Engineer: Which surface does the binder cover on this target, a thioredoxin family protein from Streptomyces?

Analyst: A patch where a helix runs into a loop, beside neighbouring strands. Every structure and effect here comes from a structure prediction model, so real binding may differ.

Engineer: The target sequence is: MTATADLLAVTDADFEKEVIASPIPVLVEFTASWCSPCRMMLPVLTQLAAERAGALKVLTMDVESNPRTQSDYSVLAMPTLIGFRNGEPITSLVGAVSGLRLREHFAGLL

The starting nanobody, numbered sequentially along its chain, is: QVQLQESGGGLVQPGGSLRLSCAASGTGKFSRFLGWYRQAPGKERELVASITFEDTTAYAESVEGRFTISRDNVKNTLYLQMNSLKPEDTAMYYCRDSLRKSWGQGTQVTVSS

Modelled complex:
């Protein structure tokens, strides 16, 4: 039971459509079911998604189900966040961070 | 277009060390999303080390503490320092530039007693 403000998931099957072909910037959180820090990031990312609705797409990607994209972006540690603009990743961050640190690091998307 | 070439593999005894190199050439430079993969016989290719923007590194649990990924932006070269090698590290090792979706041809590492 996920609140409507919860983040949408992206998969290997739709990554091209949802991330690469997106007309607005995309922030992707690579996550896994065993990742407690990933769960701690949920409220931070949900708030960011709400603040930037229509201007930034915030998505999650479960690496256990999506090994192709995990491999394509060399994701090892969870969470890993990668910011995309015009189909290109422009920066990344590993580990859980405060909302302030997140916004500072990904300012180029905002 | 980036062309990748691995080197530095070989036969080594358990406990030994090797340093793998991956040179990028052609008309482009490495992107900022680089990794080392390996593939043992009969197994799927697996990511063992990655290095991203601002030299943030990560390692698979099986190699953490023993392997170190690094890059030299002047030489446009990616490295994997492999210490305390074990027989289970035997594999073909590949570098990958994820943004360019480029693979090297691989370099064999064999660790045998």
């Amino acid at each position: 039971m996920t609140a409507t403000a919860d983040l949408l998931a992206v998969t290997d099957a739709d990554f091209e459509k949802e991330v690469i072909a997106s007309p607005i910037p995309v922030l992707v959180e690579f996550t896994a079911s065993w990742c407690s820090p990933c769960r701690m990031m949920l409220p931070v990312l949900t708030q960011l998604a709400a603040e930037r609705a229509g201007a930034l797409k915030v998505l999650t990607m479960d690496v256990e189900s999506n090994p192709r994209t995990q491999s394509d972006y060399s994701v090892l540690a969870m969470p890993t966040l990668i910011g995309f603009r015009n189909g290109e990743p422009i920066t990344s961050l590993v580990g859980a961070v405060s909302g302030l640190r997140l916004r500072e690091h990904f300012a180029g998307l905002l | 277009q980036v062309q990748l070439q691995e080197s530095g593999g070989g036969l080594v005894q358990p406990g030994g060390s090797l340093r793998l190199s991956c040179a990028a050439s052609g008309t482009g430079k490495f992107s900022r999303f680089l990794g080392w993969y390996r593939q043992a016989p009969g197994k799927e290719r697996e990511l063992v080390a990655s290095i991203t923007f601002e030299d943030t590194t990560a390692y698979a649990e099986s190699v953490e503490g023993r392997f170190t990924i690094s890059r030299d932006n002047v030489k446009n070269t990616l490295y994997l320092q492999m210490n305390s090698l074990k027989p289970e590290d035997t594999a073909m090792y590949y570098c990958r530039d994820s943004l360019r979706k480029s693979w090297g041809q691989g370099t064999q590492v064999t660790v045998s007693s």

What does the first step, p.Ala58Gly in CDR2, do?

Analyst: It is expected to reduce affinity. Glycine removes a methyl group and loosens the backbone, but neither design has a reliable binding pose, so the cause is uncertain. The start remains the current lead.

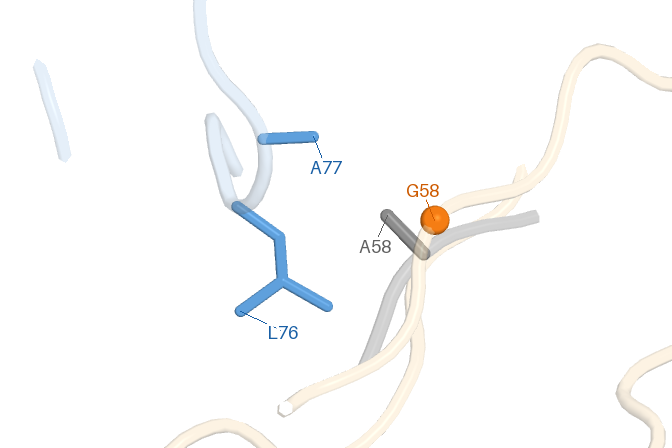
The site of p.Ala58Gly with target Leu76 and Ala77, with old side chains gray, new ones orange and target residues blue. Dashes in these pictures mark polar contacts in a single prediction; some don't hold up in repeat predictions, and the text doesn't count them.

Engineer: How about p.Ala58Tyr/p.Ser98Tyr/p.Leu99Phe, across CDR2 and CDR3?

Analyst: Predicted affinity falls. Three aromatic rings arrive together, and with no dependable pose, none can be singled out.

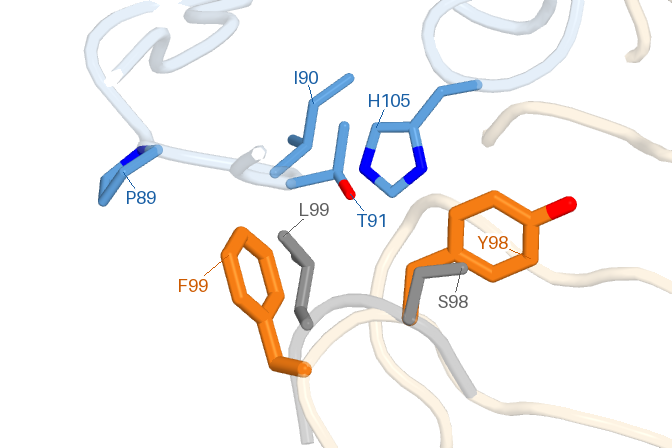
Mutations p.Ser98Tyr/p.Leu99Phe with target Pro89, Ile90, Thr91 and His105, the old binder overlaid on the new pose.

Engineer: And p.Phe53Trp in CDR2?

Analyst: The larger ring is expected to reduce affinity. The binder's placement stays uncertain, so no contact explains it.

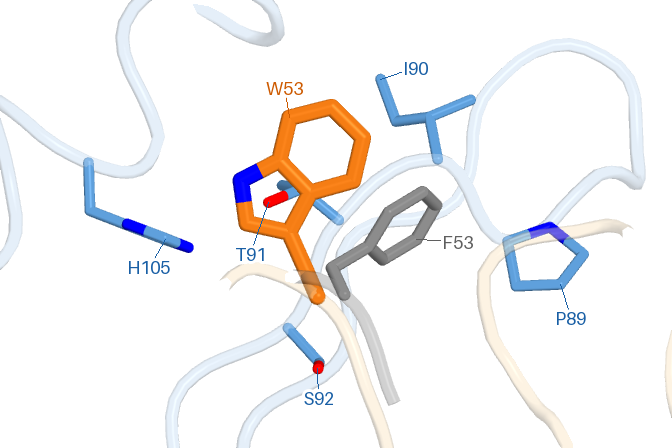
The site of p.Phe53Trp with target Pro89 to Ser92 and His105.

Engineer: What about p.Arg96Tyr, at the base of CDR3?

Analyst: Lower affinity is expected. A positive charge gives way to an aromatic ring, and the binder still finds no definite position.

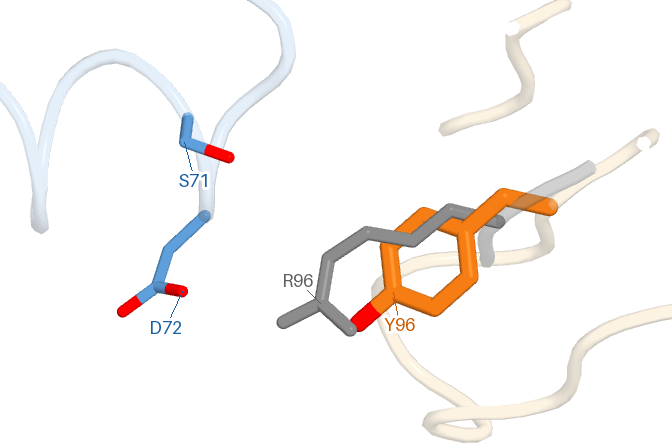
The site of p.Arg96Tyr with target Ser71 and Asp72.

Engineer: And p.Arg96Val at the same position?

Analyst: Expected affinity is essentially unchanged. Val96 makes no consistent contact with the target, and the arginine seems dispensable at this stage. The start stays the current lead.

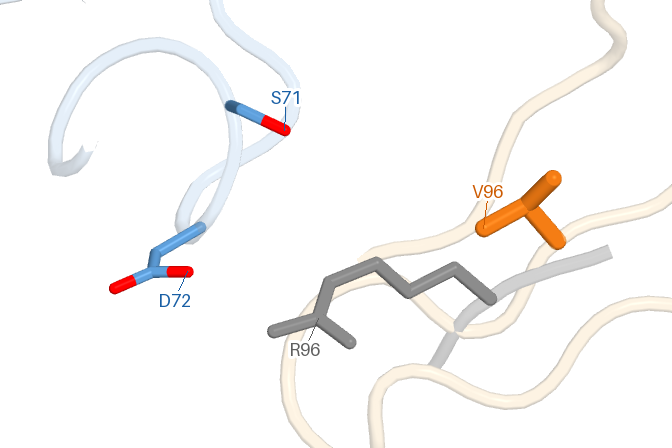
The site of p.Arg96Val with target Ser71 and Asp72.

Engineer: What comes of p.Phe33Tyr/p.Phe53Tyr/p.Ser98Ala, one in each CDR?

Analyst: Together they are expected to reduce affinity. Two rings gain hydroxyls and the serine loses one, but the pose is too doubtful to show which matters.

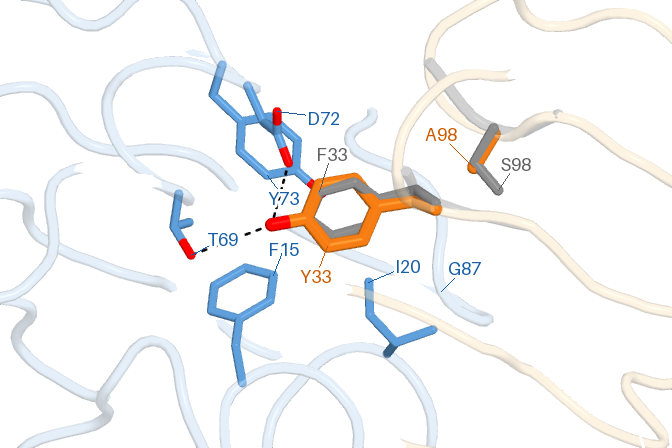
Mutations p.Phe33Tyr/p.Ser98Ala with target Phe15, Ile20, Thr69, Asp72, Tyr73 and Gly87, the old binder overlaid on the new pose.

Engineer: How does p.Phe53Ile fare?

Analyst: It is expected to enhance affinity and becomes the current lead. A defined pose emerges, with Ile53 against the target's strand residues Pro89, Ile90 and Thr91. A compact, branched hydrophobic side chain probably fits this stretch better than an aromatic ring.

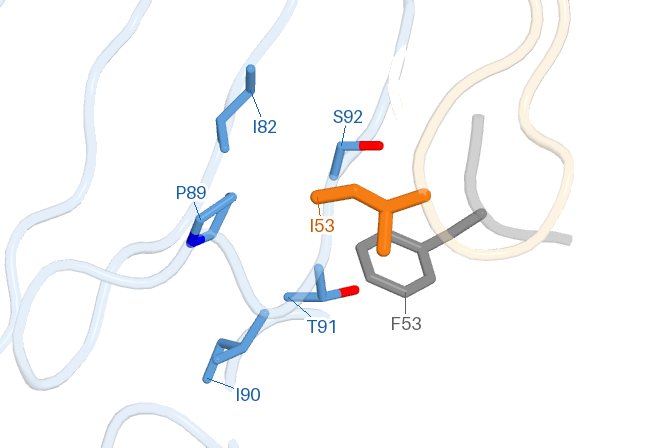
The site of p.Phe53Ile with target Ile82 and Pro89 to Ser92.

Engineer: What about p.Arg32Tyr/p.Ile53Pro/p.Glu54Asp, in CDR1 and CDR2?

Analyst: Expected affinity drops sharply, and the pose becomes unreliable. In the current lead, Arg32 forms a salt bridge with target Glu88 and a hydrogen bond to the Pro89 backbone, while Glu54 hydrogen-bonds to Thr91. Tyrosine removes the charge, proline constrains the backbone where Ile53 packs, and aspartate shortens the reach. Their effects cannot be separated.

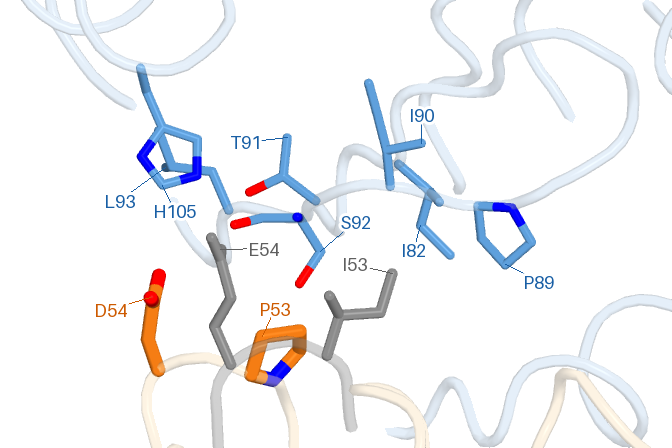
Mutations p.Ile53Pro/p.Glu54Asp with target Ile82, Pro89 to Leu93 and His105.

Engineer: And p.Thr52Ile in CDR2?

Analyst: This is expected to enhance affinity greatly, making it the current lead. Thr52 only grazes target Tyr73, Ser74 and Ser92, whereas Ile52 rests against Ser92. The binder's Thr56 also gains a hydrogen bond to Ser92, although Leu47 loses its packing with Ser74 and Glu54 its bond to Thr91. The longer nonpolar side chain plausibly fills space that threonine leaves open.

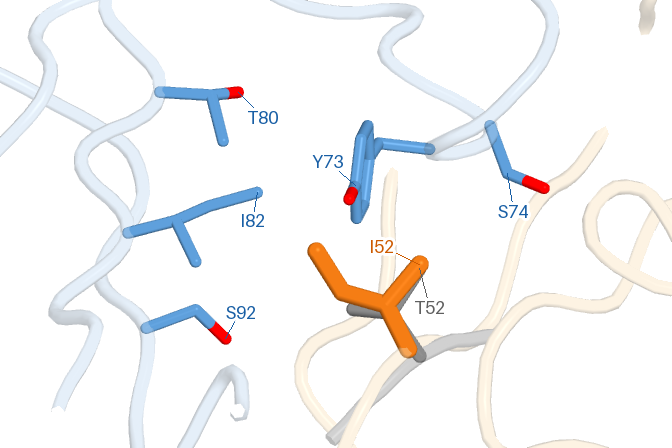
The site of p.Thr52Ile with target Tyr73, Ser74, Thr80, Ile82 and Ser92.

Engineer: What does p.Ser50Phe do, also in CDR2?

Analyst: A large loss of affinity is expected, and the pose is no longer dependable. Ser50 lies against Ser74 in the target's loop and hydrogen-bonds to its backbone. Phenylalanine has no hydroxyl and is probably too bulky for so close an approach.

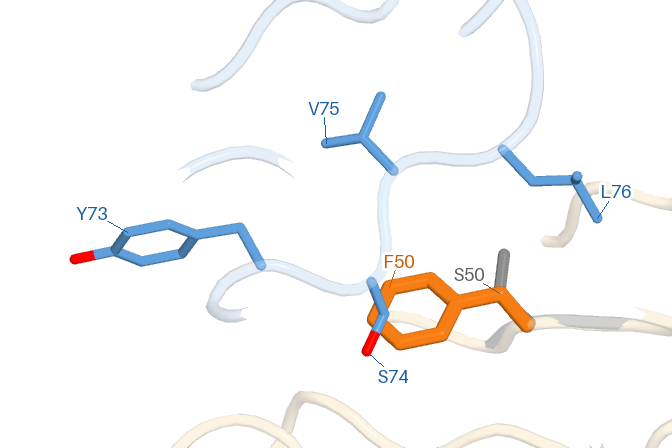
The site of p.Ser50Phe with target Tyr73 to Leu76, the variant overlaid on the earlier design's pose.

Engineer: How about p.Ile52Val?

Analyst: It is expected to reduce affinity. Val52 merely brushes target Tyr73, Ser74 and Ser92, as threonine does, and the surrounding contacts revert: Leu47 and Glu54 regain theirs, and Thr56 loses its bond to Ser92. Valine is nonpolar but threonine-sized, suggesting that isoleucine's extra carbon matters. Ile52 stays.

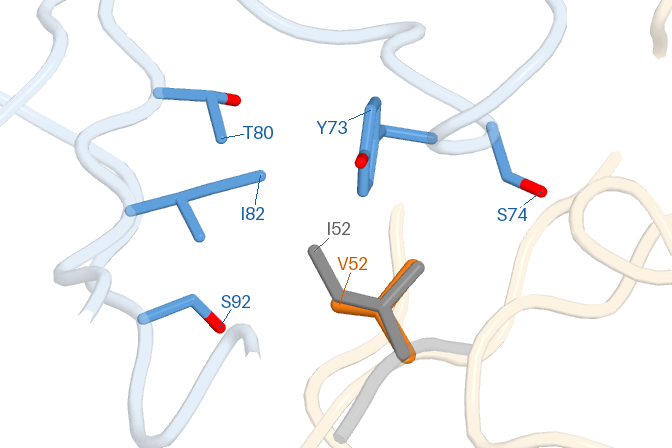
The site of p.Ile52Val with target Tyr73, Ser74, Thr80, Ile82 and Ser92.

Engineer: And p.Tyr59Ile, at the end of CDR2?

Analyst: No real change in affinity is expected. Either side chain just skims target Leu76. The binder's Ala60 gains contact with Leu76 without evident benefit, and Tyr59 is kept.

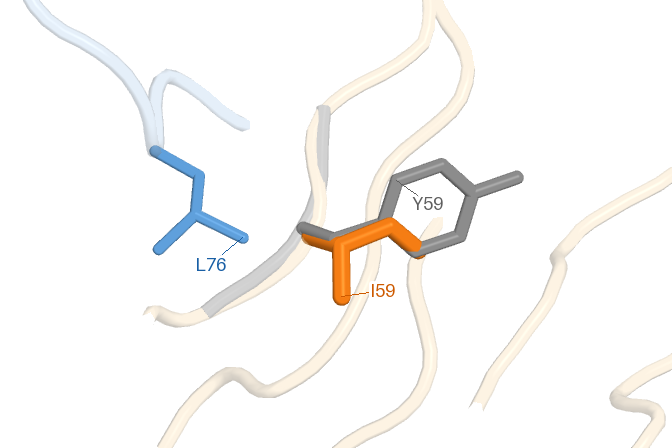
The site of p.Tyr59Ile with target Leu76.

Engineer: What about p.Ile53Arg/p.Ala58Met/p.Leu99Thr?

Analyst: The trio is expected to reduce affinity severely, leaving no trustworthy pose. In the current lead, Ile53 covers target Pro89 to Ser92, Ala58 touches Leu76, and Leu99 sits against Asp72 and Tyr73. Adding charge, bulk and polarity at these respective packing sites could each do harm.

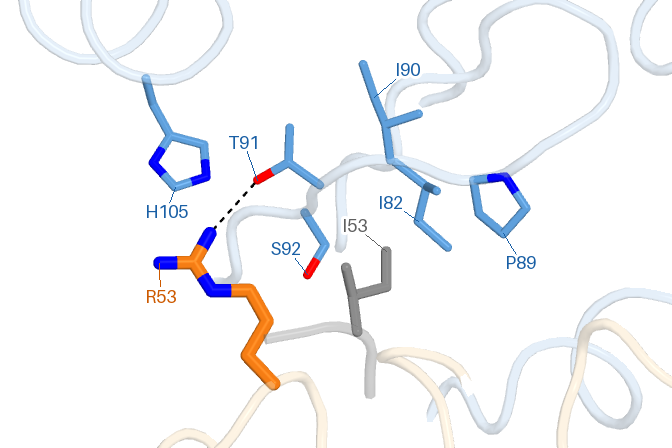
Mutation p.Ile53Arg with target Ile82, Pro89 to Ser92 and His105.

Engineer: And p.Ile53Gly on its own?

Analyst: Much weaker binding is predicted, again without a settled pose. Glycine removes the side chain lying along target Pro89 to Ser92 and frees the backbone. With the aromatic results, this suggests position 53 needs hydrophobic bulk of moderate size.

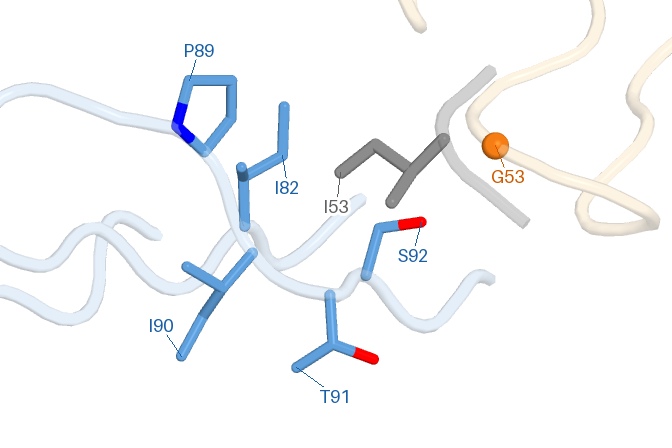
The site of p.Ile53Gly with target Ile82 and Pro89 to Ser92.

Engineer: What happens with p.Lys29Ser/p.Glu54Asp/p.Thr56Gln, in CDR1 and CDR2?

Analyst: The set is expected to enhance affinity and becomes the current lead. Glu54 has no steady contact by now, but the shorter Asp54 packs against target Thr91 and hydrogen-bonds to it and to the Ser92 backbone. Gln56 gives up threonine's bonds to Ser92, keeps the packing with Val94, and adds Leu93 and a bond to the Val94 backbone. Position 29 has no lasting contact either way.

Elsewhere, the binder's Phe33 now meets Ile82, and Leu47 and Ile52 meet Ser74. Better pairing with the target strand is a plausible cause, though no single mutation can be credited.

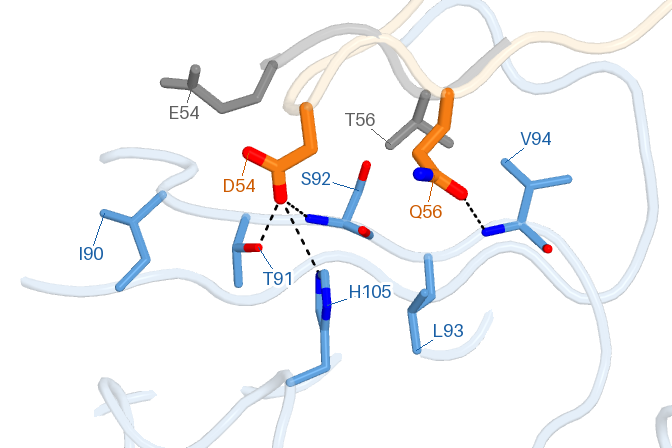
Mutations p.Glu54Asp/p.Thr56Gln with target Ile90 to Val94 and His105.

Engineer: How does p.Lys101Arg in CDR3 do?

Analyst: Expected affinity holds level. Both residues form a salt bridge with target Asp72. The binder's Leu99 gains a backbone-to-backbone hydrogen bond with Asp72, but Arg101 approaches the target's positive Arg68, which may cancel the benefit. Lys101 stays.

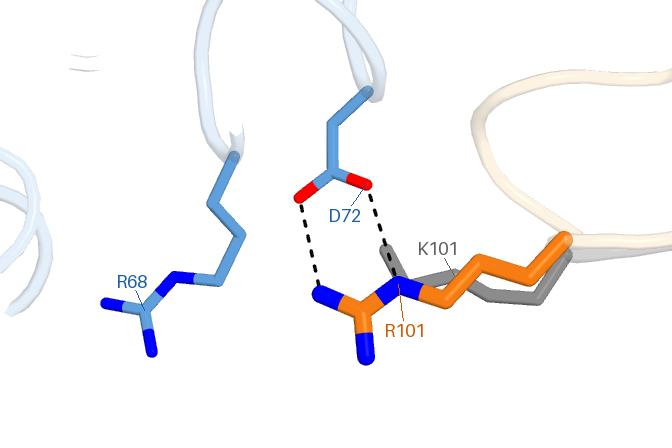
The site of p.Lys101Arg with target Arg68 and Asp72.

Engineer: And p.Gln56Trp/p.Ala58Met/p.Ser98Gln?

Analyst: They are expected to reduce affinity substantially. Trp56 spans target Ser92 to Val94, trading the hydrogen bond to the Val94 backbone for one to the Ser92 backbone. Met58 adds Val75 and Val94 to alanine's contacts with Leu76 and Ala77. Gln98 keeps serine's contacts with Asp72 and Ser74 but loses its bond to the Ser71 backbone. Crowding or lost bonds may outweigh the wider packing, but the individual contributions are unknown.

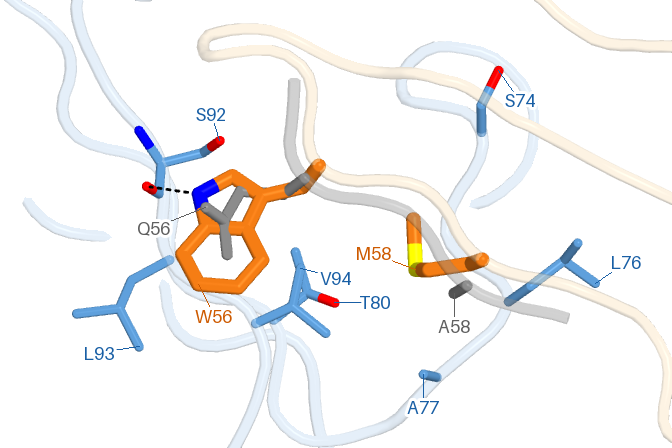
Mutations p.Gln56Trp/p.Ala58Met with target Ser74, Leu76, Ala77, Thr80 and Ser92 to Val94.

Engineer: What about p.Tyr59Phe?

Analyst: It is expected to leave affinity about the same. With or without its hydroxyl, the ring hardly reaches target Leu76, consistent with a peripheral position. The current lead stands.

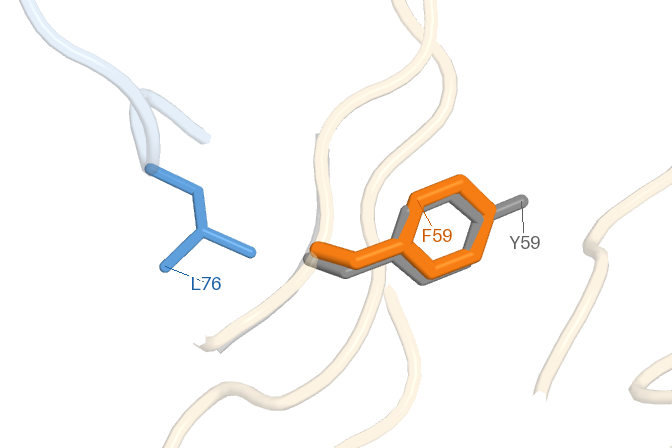
The site of p.Tyr59Phe with target Leu76.

Engineer: And p.Asp54Leu?

Analyst: A reduction in affinity is expected. Leu54 still packs against target Thr91 but loses the hydrogen bonds to Thr91 and the Ser92 backbone. The two side chains are similar in shape, so aspartate's polar end probably makes the difference.

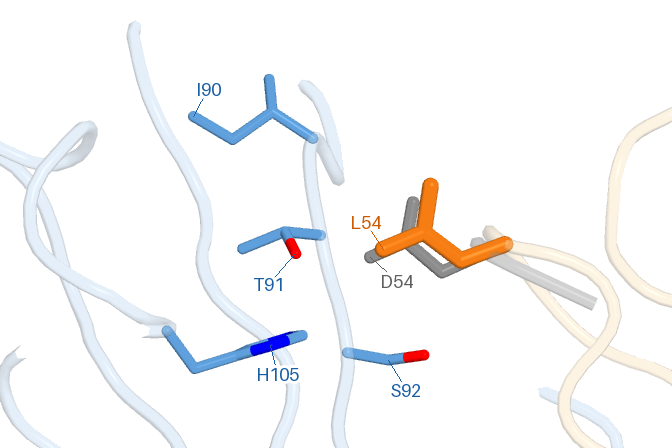
The site of p.Asp54Leu with target Ile90, Thr91, Ser92 and His105.

Engineer: Which design is best overall?

Analyst: The one carrying p.Lys29Ser/p.Thr52Ile/p.Phe53Ile/p.Glu54Asp/p.Thr56Gln. Its interface is confidently modelled, and its predicted affinity is far above the start's. Its sequence is: QVQLQESGGGLVQPGGSLRLSCAASGTGSFSRFLGWYRQAPGKERELVASIIIDDQTAYAESVEGRFTISRDNVKNTLYLQMNSLKPEDTAMYYCRDSLRKSWGQGTQVTVSS

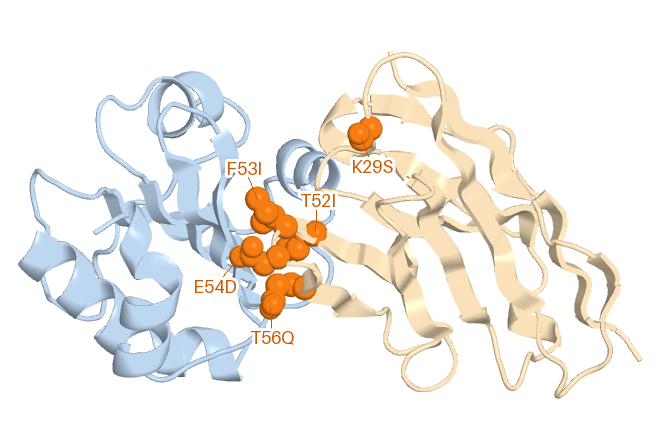
The whole final complex, with the target pale blue, the binder pale orange and side chains that differ from the start as orange spheres.

Engineer: So what does this target want from a binder?

Analyst: The predictions favor a CDR2 fitted closely to the target strand from Pro89 to Val94. That means isoleucine at binder positions 52 and 53 for packing, and a short polar Asp54 bonding to Thr91 and Ser92. Gln56 reaches the Val94 backbone, though its benefit is seen only in combination.

At the target's loop, they favor a small Ser50 against Ser74, with Ala58 and framework Leu47 beside Leu76. Binder Phe33 covers Tyr73, Ile82 and Pro89, and the Leu34 backbone bonds to Ser74. CDR3 meets the helix end, with Ser98 bonding to Ser71 and Ser74, Leu99 against Tyr73, and a positive charge at 101 pairing with Asp72. Several of these residues are never varied alone, so their importance is less certain. Position 59 tolerates both substitutions tried.

The predictions argue against a bulky ring at 50, shorter side chains at 52, aromatics or glycine at 53, a nonpolar residue at 54, and enlarging 56, 58 and 98 together.